Scientist: The target is a pyridoxamine 5'-phosphate oxidase family protein from an unclassified Synechococcus.

Target sequence: MSAQEKLKALLEGQPVASLAVLDHGSPAVSLVPFVVQWDPLRFAIVISDLSSHTQALRADPRASLLIHEPPTPGDPRSNHALPRVMVSGKAQFLSRKEAQAQGFEALYRAKYEIAEMILGLADFHFCQITPTGGSFIQGFGQAFRLSGPNLDQLEHLGRS

Starting binder: SDDDEKIDRGVERFMEYAYDAVDDARSHEAAIILAQRFKDRIKEQAGKNKEKRKMAKRIIRRLEELLERLKSQ

Here is the predicted structure of the unmutated complex.
Amino acid sequence: MSAQEKLKALLEGQPVASLAVLDHGSPAVSLVPFVVQWDPLRFAIVISDLSSHTQALRADPRASLLIHEPPTPGDPRSNHALPRVMVSGKAQFLSRKEAQAQGFEALYRAKYEIAEMILGLADFHFCQITPTGGSFIQGFGQAFRLSGPNLDQLEHLGRS
Amino acid sequence: SDDDEKIDRGVERFMEYAYDAVDDARSHEAAIILAQRFKDRIKEQAGKNKEKRKMAKRIIRRLEELLERLKSQ
């Protein structure tokens, strides 16, 4: 598999992202389910008005996502070399009509068993995150800066 | 059994999500409201399917326990 194919598999395959936001200027981190669209790459999360990260993103749309493979059970070395992607981006809240038109609602229902329950709650909103840049770390000294509309233009970092 | 094991996994996946959402609530009262909304939504969906009713009963019991802890704080 190419590095681009591994990046795509990671972004599509992982169940949660770590979301970093600015809460009154201070960094705050939470775990969120997410879905991905391509051409161009866009992320969507579904978050409640009752959550602090929702209020933070409405006040300051800057966000980062960390998406990584879990450690392999029974292999303590896996804690040190997890394939992972870090994405910087900007948040934009979508109406349900917009999220449906973009295909995010269908992707969320396909990916998460809980989707039917969550989407029936009026205080949960789709929030799109549009990437502005990122990095991909495969582990073992393989790291890339990401660019382009699908973050699939990889520039190898380190040793050169 | 396989059916009981699958139901237990589904309950645990939902409760993990619910705990994370409650922990991310912007206030103690918001946490209580959110947990109550999850409970009400689960009851609404459960009446449609026998397997879902069994899973829902377990989830509702877990959410009632969560609500009791939140309200006692």

Every structure and outcome here is computed, and no affinity is measured.

Would Asp24→Leu in the binder's first helix count as affinity maturation? The aspartate rests against target His53 and hydrogen-bonds through its backbone to target Ser52.

Colleague: No, it erodes predicted affinity. Leucine keeps the Ser52 bonds but leaves His53 for target Ser30. A bulky, greasy side chain may suit this polar patch poorly. The starting design remains the parent.

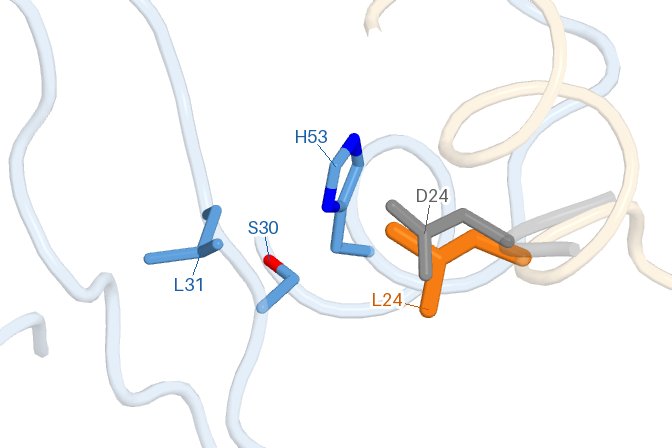
Asp24→Leu near target Ser30, Leu31 and His53, with the old side chain gray, the new one orange and target residues blue. Dashes in these pictures mark polar contacts in a single prediction; the text goes by what most predictions agree on, which may be fewer bonds.

Scientist: Should Phe14→Tyr with Arg41→Leu be avoided? Phe14 touches target Met117. Arg41, in the second helix, hydrogen-bonds to the backbone of target Glu116 and Met117 and lies along Met117, Gly120 and Leu121.

Colleague: Yes, predicted binding drops sharply, and no reliable binding arrangement emerges. Leucine's side chain cannot donate those hydrogen bonds, and tyrosine brings a hydroxyl to a greasy contact. Either could be responsible.

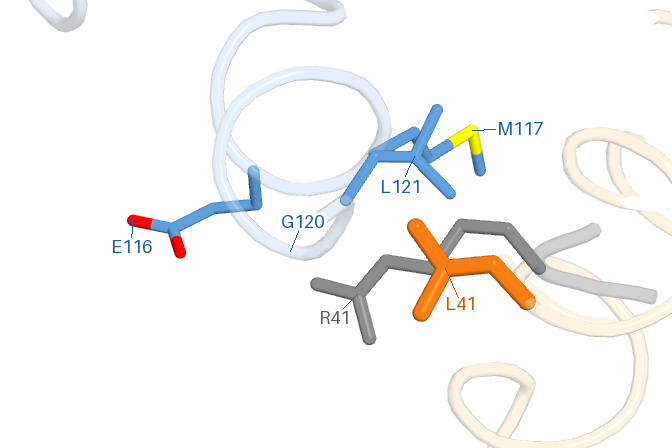
Arg41→Leu beside target Glu116, Met117, Gly120 and Leu121.

Scientist: I only have budget for variants that improve binding. Does Ala30→Arg qualify? That second-helix alanine sits against target Leu50.

Colleague: It doesn't; predicted binding is flat. Arginine only grazes Leu50, and the binder shifts. Its Lys6 and Arg9 reach target Glu113, with Arg9 taking over Arg13's salt bridge, while Phe14 leaves target Met117 and Tyr17 leaves target Ile114. The gains and losses may cancel.

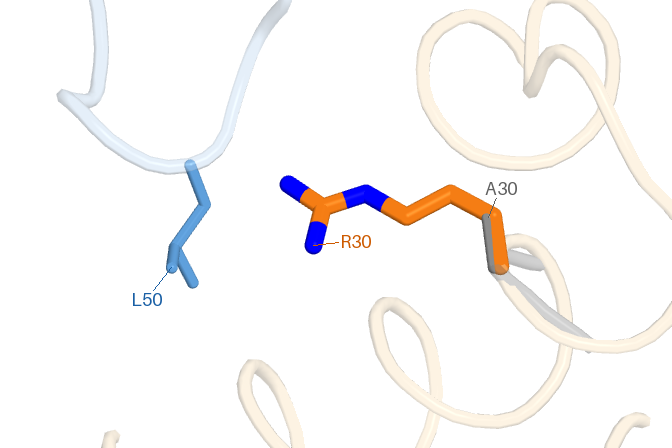
Ala30→Arg at target Leu50, with the old binder overlaid on the new pose.

Scientist: Would Asp20→Asn with Asp24→Glu mature affinity? Asp20, in the first helix, has no lasting target contact, while Asp24 meets target Ser52 and His53.

Colleague: Yes, predicted affinity rises, and this becomes the parent. Both new residues hydrogen-bond to the backbone of target Leu31. Glu24 also keeps the Ser52 bonds and trades His53 for target Ser30. Engaging that strand's backbone plausibly helps, though the credit can't be divided.

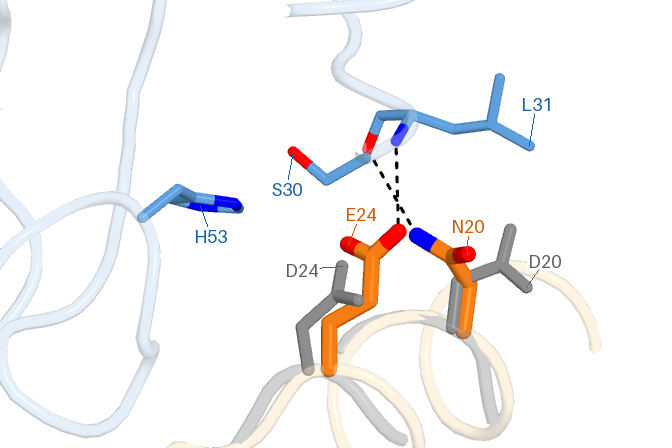
Asp24→Glu and Asp20→Asn near target Ser30, Leu31 and His53.

Scientist: Is Arg37→Thr with Arg41→Gln one to avoid? Arg37, in the second helix, forms a salt bridge with target Asp123, and Arg41 grips the backbone of target Glu116 and Met117.

Colleague: Yes, modelled binding falls steeply, with no trustworthy placement of the binder. Both replacements are shorter and uncharged, so the pair probably gives up neighboring polar anchors.

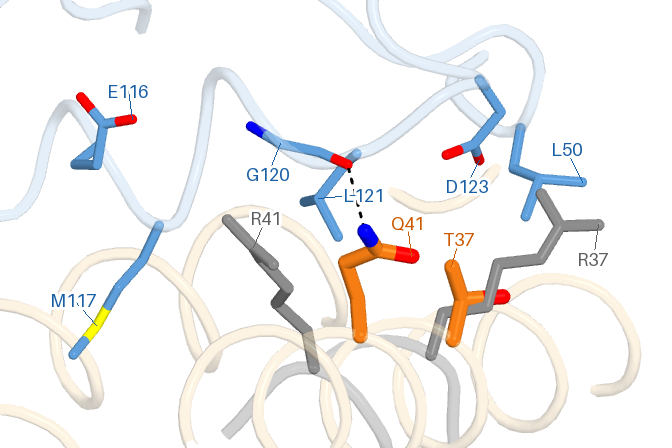
Arg41→Gln and Arg37→Thr with target Glu116, Met117, Leu121 and Asp123.

Scientist: Does Arg13→His with Phe38→Tyr earn a place in my budget? Arg13, in the first helix, pairs with target Glu113. Phe38, in the second, nestles against target Leu121 and Phe124.

Colleague: It doesn't; predicted binding goes far down. The binder shifts, and His13 meets target Pro33, Tyr112 and Ile114 in place of the salt bridge. Tyr38 hydrogen-bonds to target Ser48 and touches Leu50 and Phe124, leaving Leu121. Binder Glu24 loses its Leu31 bond, and Phe14 and Tyr17 change partners. The new contacts apparently fail to repay the disruption.

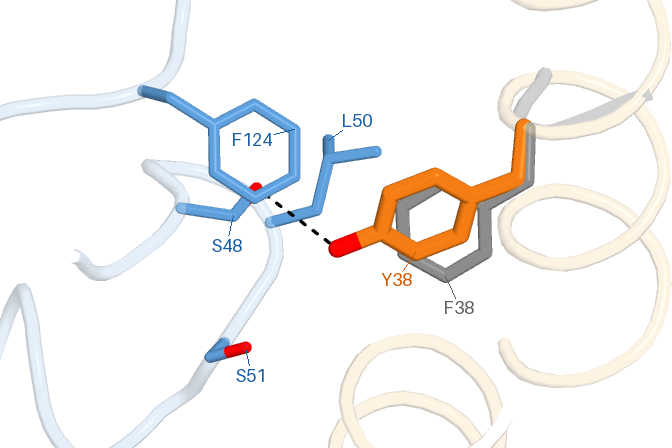
Phe38→Tyr among target Ser48, Leu50 and Phe124, with the old binder overlaid on the new pose.

Scientist: Would Arg41→Tyr alone be affinity-maturing? This is the arginine that spans target Met117, Gly120 and Leu121 and bonds to the backbone there.

Colleague: No, expected affinity erodes badly, and the binder finds no convincing pose. As a lone swap, this shows that position 41 matters. Arginine's flexible stem and hydrogen-donating tip probably fit the end of the target helix in a way a rigid ring cannot.

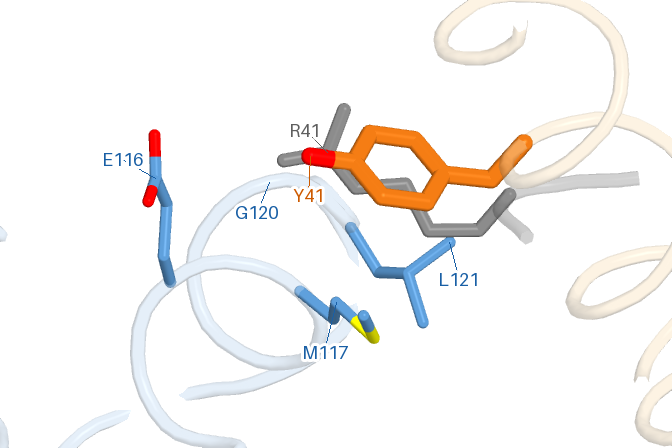
Arg41→Tyr beside target Glu116, Met117, Gly120 and Leu121.

Scientist: Should I steer clear of Arg13→Lys with Glu24→Val? Arg13 bridges to target Glu113, and Glu24 contacts target Ser30, Leu31 and Ser52.

Colleague: Not necessarily; the prediction is neutral. Lys13 holds no steady contact. Val24 gives up Ser30 and Leu31, keeps the Ser52 bonds and touches target His53. The salt bridge may be dispensable, or one swap may offset the other. The parent stands.

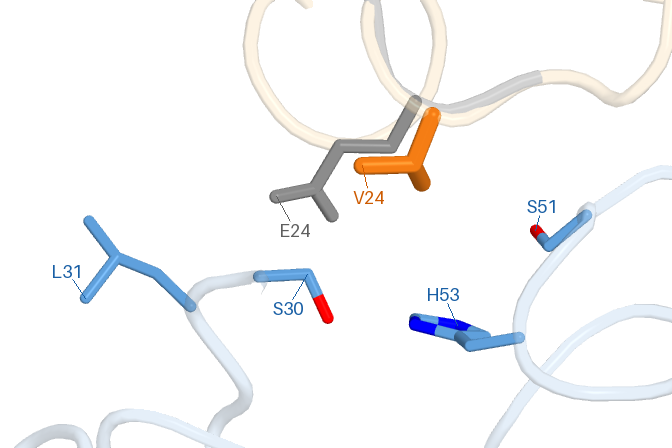
Glu24→Val near target Ser30, Leu31, Ser51 and His53.

Scientist: With funds only for improvements, does Ala30→Asn qualify? The alanine's partner is target Leu50.

Colleague: It doesn't; computed binding drops heavily. Asn30 still touches Leu50, but binder Arg26 loses its packing there and its hydrogen bond to the backbone of target Asp49. A polar amide held against Leu50 may unsettle the neighboring loop. Size alone is an unlikely explanation, since arginine was tolerated with a shift in pose.

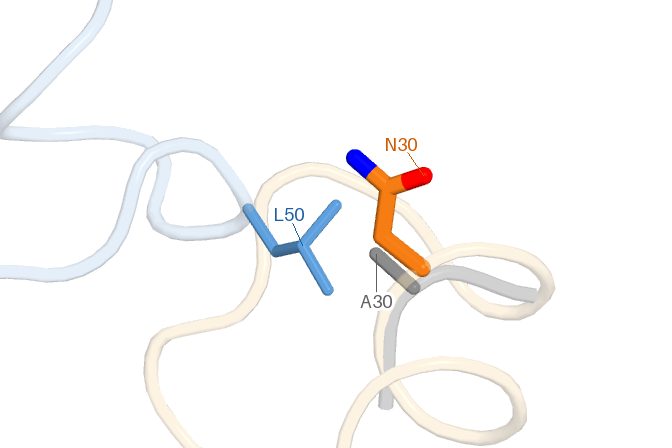
Ala30→Asn at target Leu50.

Scientist: Would you call Glu24→Asn a maturing swap? The glutamate touches target Ser30 and hydrogen-bonds to Leu31 and Ser52.

Colleague: Yes, it matures predicted affinity and gives the new parent. Asn24 keeps the Ser52 bonds and settles against target His53, letting go of Ser30 and Leu31. A compact, neutral polar group may fit best here, although valine had the same contacts, so they don't fully explain the gain.

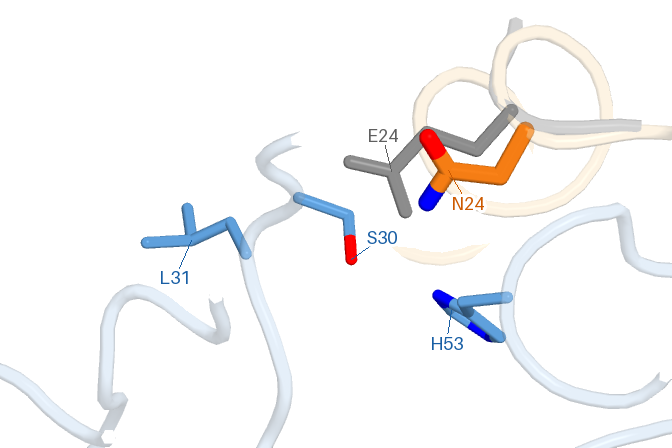
Glu24→Asn near target Ser30, Leu31 and His53.

Scientist: Should Asn24→Leu be avoided? The asparagine has those backbone bonds to target Ser52 and leans on His53.

Colleague: Yes, predicted binding drops a long way. Leucine again moves from His53 to target Ser30, and the Ser52 bonding thins. Binder Phe38 loses target Met117, while Tyr17 gains target Phe124. As in the first round, leucine's greasy bulk seems a poor match.

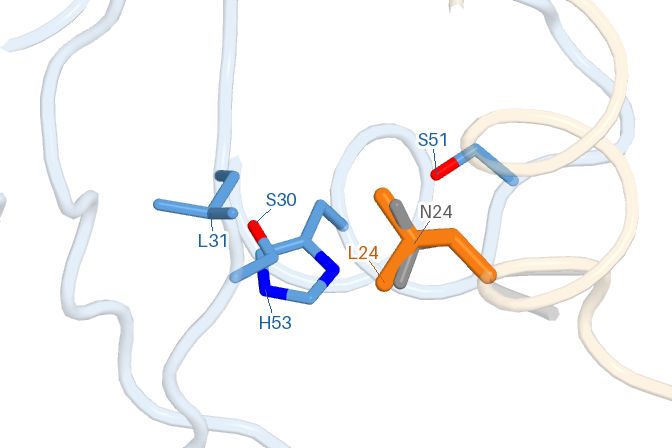
Asn24→Leu near target Ser30, Leu31, Ser51 and His53.

Scientist: Is Ala25→Leu with Ile33→Arg worth my budget? Ala25, in the binder's loop, skims target Leu50, Ser51 and Ser52. Ile33, in the second helix, presses on Leu50.

Colleague: It isn't; modelled binding is much weaker, and the binder adopts a different pose. Leu25 just brushes Ser52, and Arg33 has no stable partner. Lost hydrophobic cover for Leu50 is a plausible cause, but so is crowding in the loop.

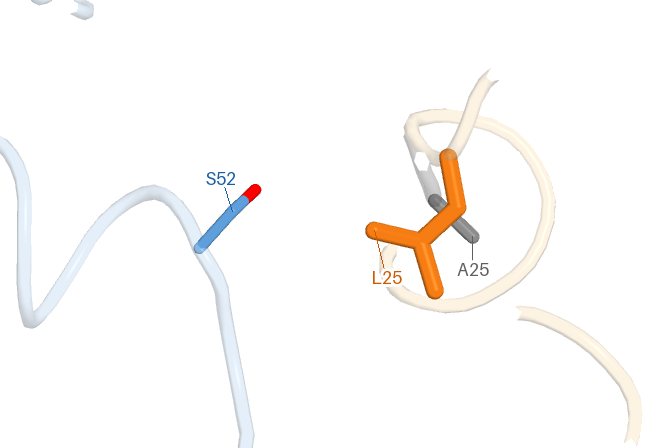
Ala25→Leu by target Ser52, with the old binder overlaid on the new pose.

Scientist: Would Phe14→Leu with Tyr17→Trp mature affinity? Both are in the first helix, Phe14 against target Met117 and Tyr17 against target Pro33, Ile114 and Ile118.

Colleague: No, predicted affinity declines. Leu14 keeps Met117 and adds Ile114, while Trp17 keeps the tyrosine's partners and adds target Tyr108 and Tyr112. The contacts don't explain the loss, and touching more residues need not mean fitting better.

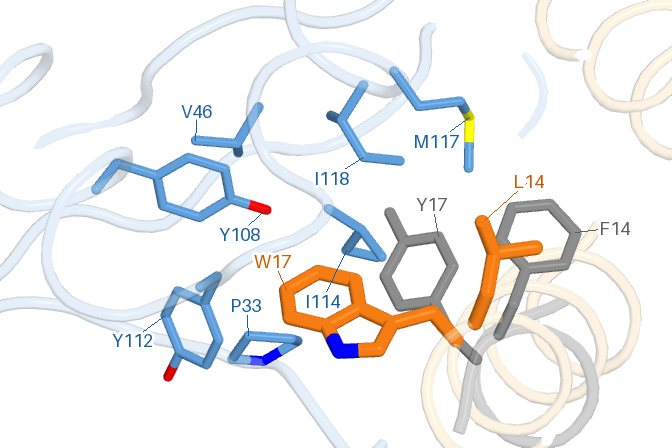
Tyr17→Trp and Phe14→Leu among target Pro33, Tyr108, Tyr112, Ile114, Met117 and Ile118.

Scientist: Is Arg26→Gln with Arg41→Val best avoided? Arg26, in the loop, hydrogen-bonds to the backbone of target Asp49 and Leu50 and lies against Leu50, Ser52 and Gln55. Arg41 bonds to target Glu116 and Met117.

Colleague: Yes, expected binding falls sharply. Gln26 loses Asp49 and Gln55, and Val41 retains only Gly120 and Leu121. Binder Phe38 also leaves Met117. Binder Gln45 gains a bond to the Glu116 backbone and Tyr17 reaches target Phe124, but these apparently cannot replace the arginines' long reach.

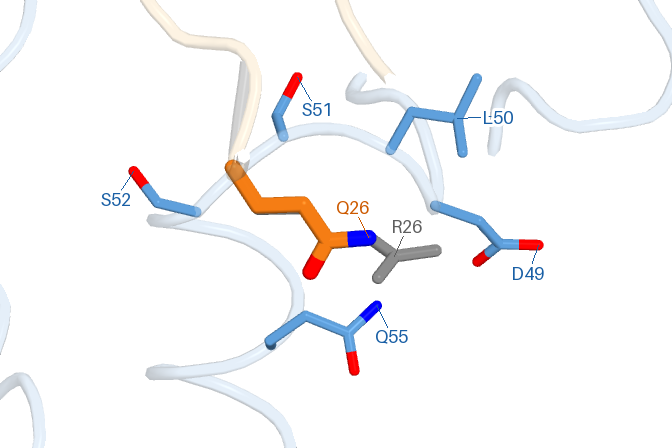
Arg26→Gln with target Asp49, Leu50, Ser52 and Gln55.

Scientist: Does Asn24→Phe with Arg41→Leu qualify for my budget? Asn24 holds target Ser52 and His53, and Arg41 holds the target helix around Met117.

Colleague: It doesn't; predicted binding goes far down, with no dependable pose. Both sites receive nonpolar side chains. Losing Arg41 could be enough, so this says little about phenylalanine itself.

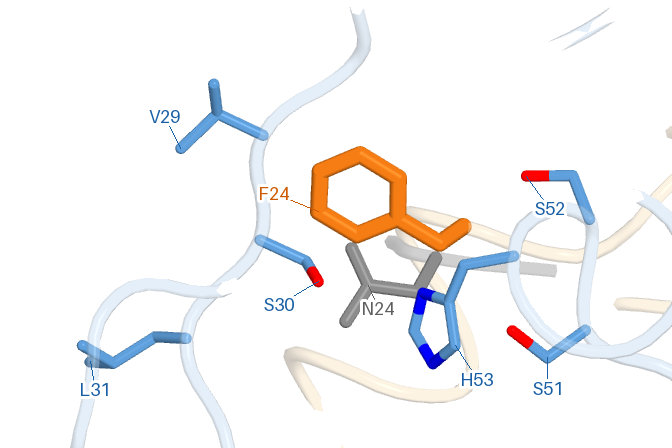
Asn24→Phe near target Ser30, Leu31, Ser52 and His53.

Scientist: Would Ala21→Glu with Gln45→Leu count as maturation? Ala21, in the first helix, has no regular target contact. Gln45, in the second, touches target Met117.

Colleague: Yes, computed affinity improves, and both swaps are kept. Glu21 only brushes target Ser51 and Phe124, while Leu45 lies against Glu116 and Met117. Extra hydrophobic cover around Met117 is a reasonable explanation, though neither swap appears alone.

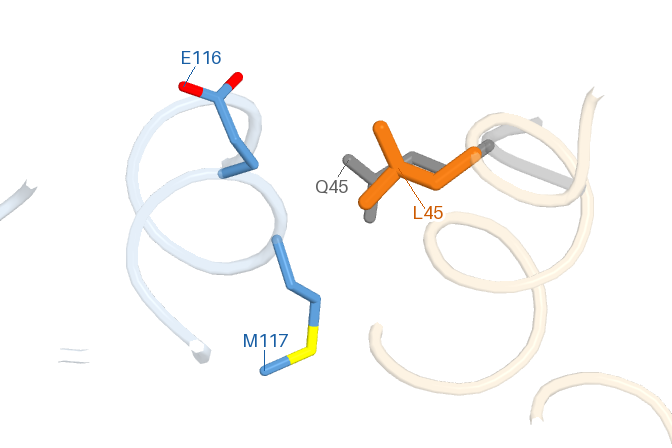
Gln45→Leu against target Glu116 and Met117.

Scientist: Which design comes out best overall?

Colleague: That one, carrying Asp20→Asn, Ala21→Glu, Asp24→Asn and Gln45→Leu. It is predicted to bind far better than the start, with a confidently modelled interface.

Final binder: SDDDEKIDRGVERFMEYAYNEVDNARSHEAAIILAQRFKDRIKELAGKNKEKRKMAKRIIRRLEELLERLKSQ

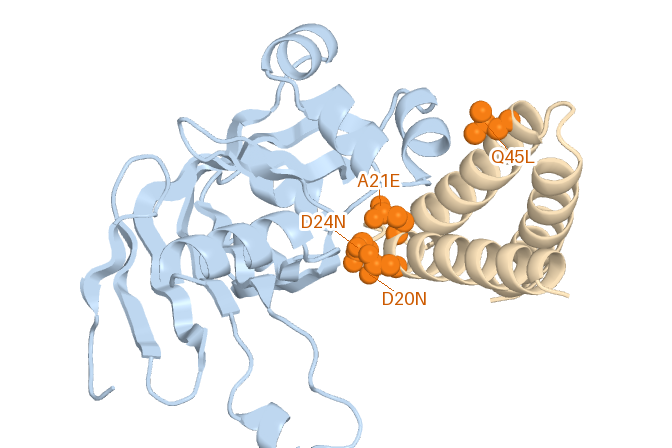
The whole final complex, with the target pale blue, the binder pale orange and side chains that differ from the start as orange spheres.

Scientist: So what does this target want from a binder?

Colleague: The predictions favor hydrophobic packing over two patches. Binder Phe14, Tyr17, Phe38, Ile42 and Leu45 gather around target Met117, with the aromatics also reaching Ile114, Ile118, Leu121 and Phe124. Binder Ala30, Ile33 and Leu34 cover target Leu50.

Around these patches, they favor polar groups that meet the target's backbone: Arg41 at Glu116 and Met117, Arg26 at Asp49, and Asn20 at Leu31. Position 24 does best as asparagine, beside target Ser52 and His53. Binder Arg37 pairs with target Asp123, though its value is never isolated, and Arg13's bridge to target Glu113 may be optional.

They argue against leucine at 24, asparagine at 30 and replacing Arg41, since every variant lacking it fares far worse. Tyrosine at 38, arginine at 33 and tryptophan at 17 also call for caution, though each appears only alongside another swap.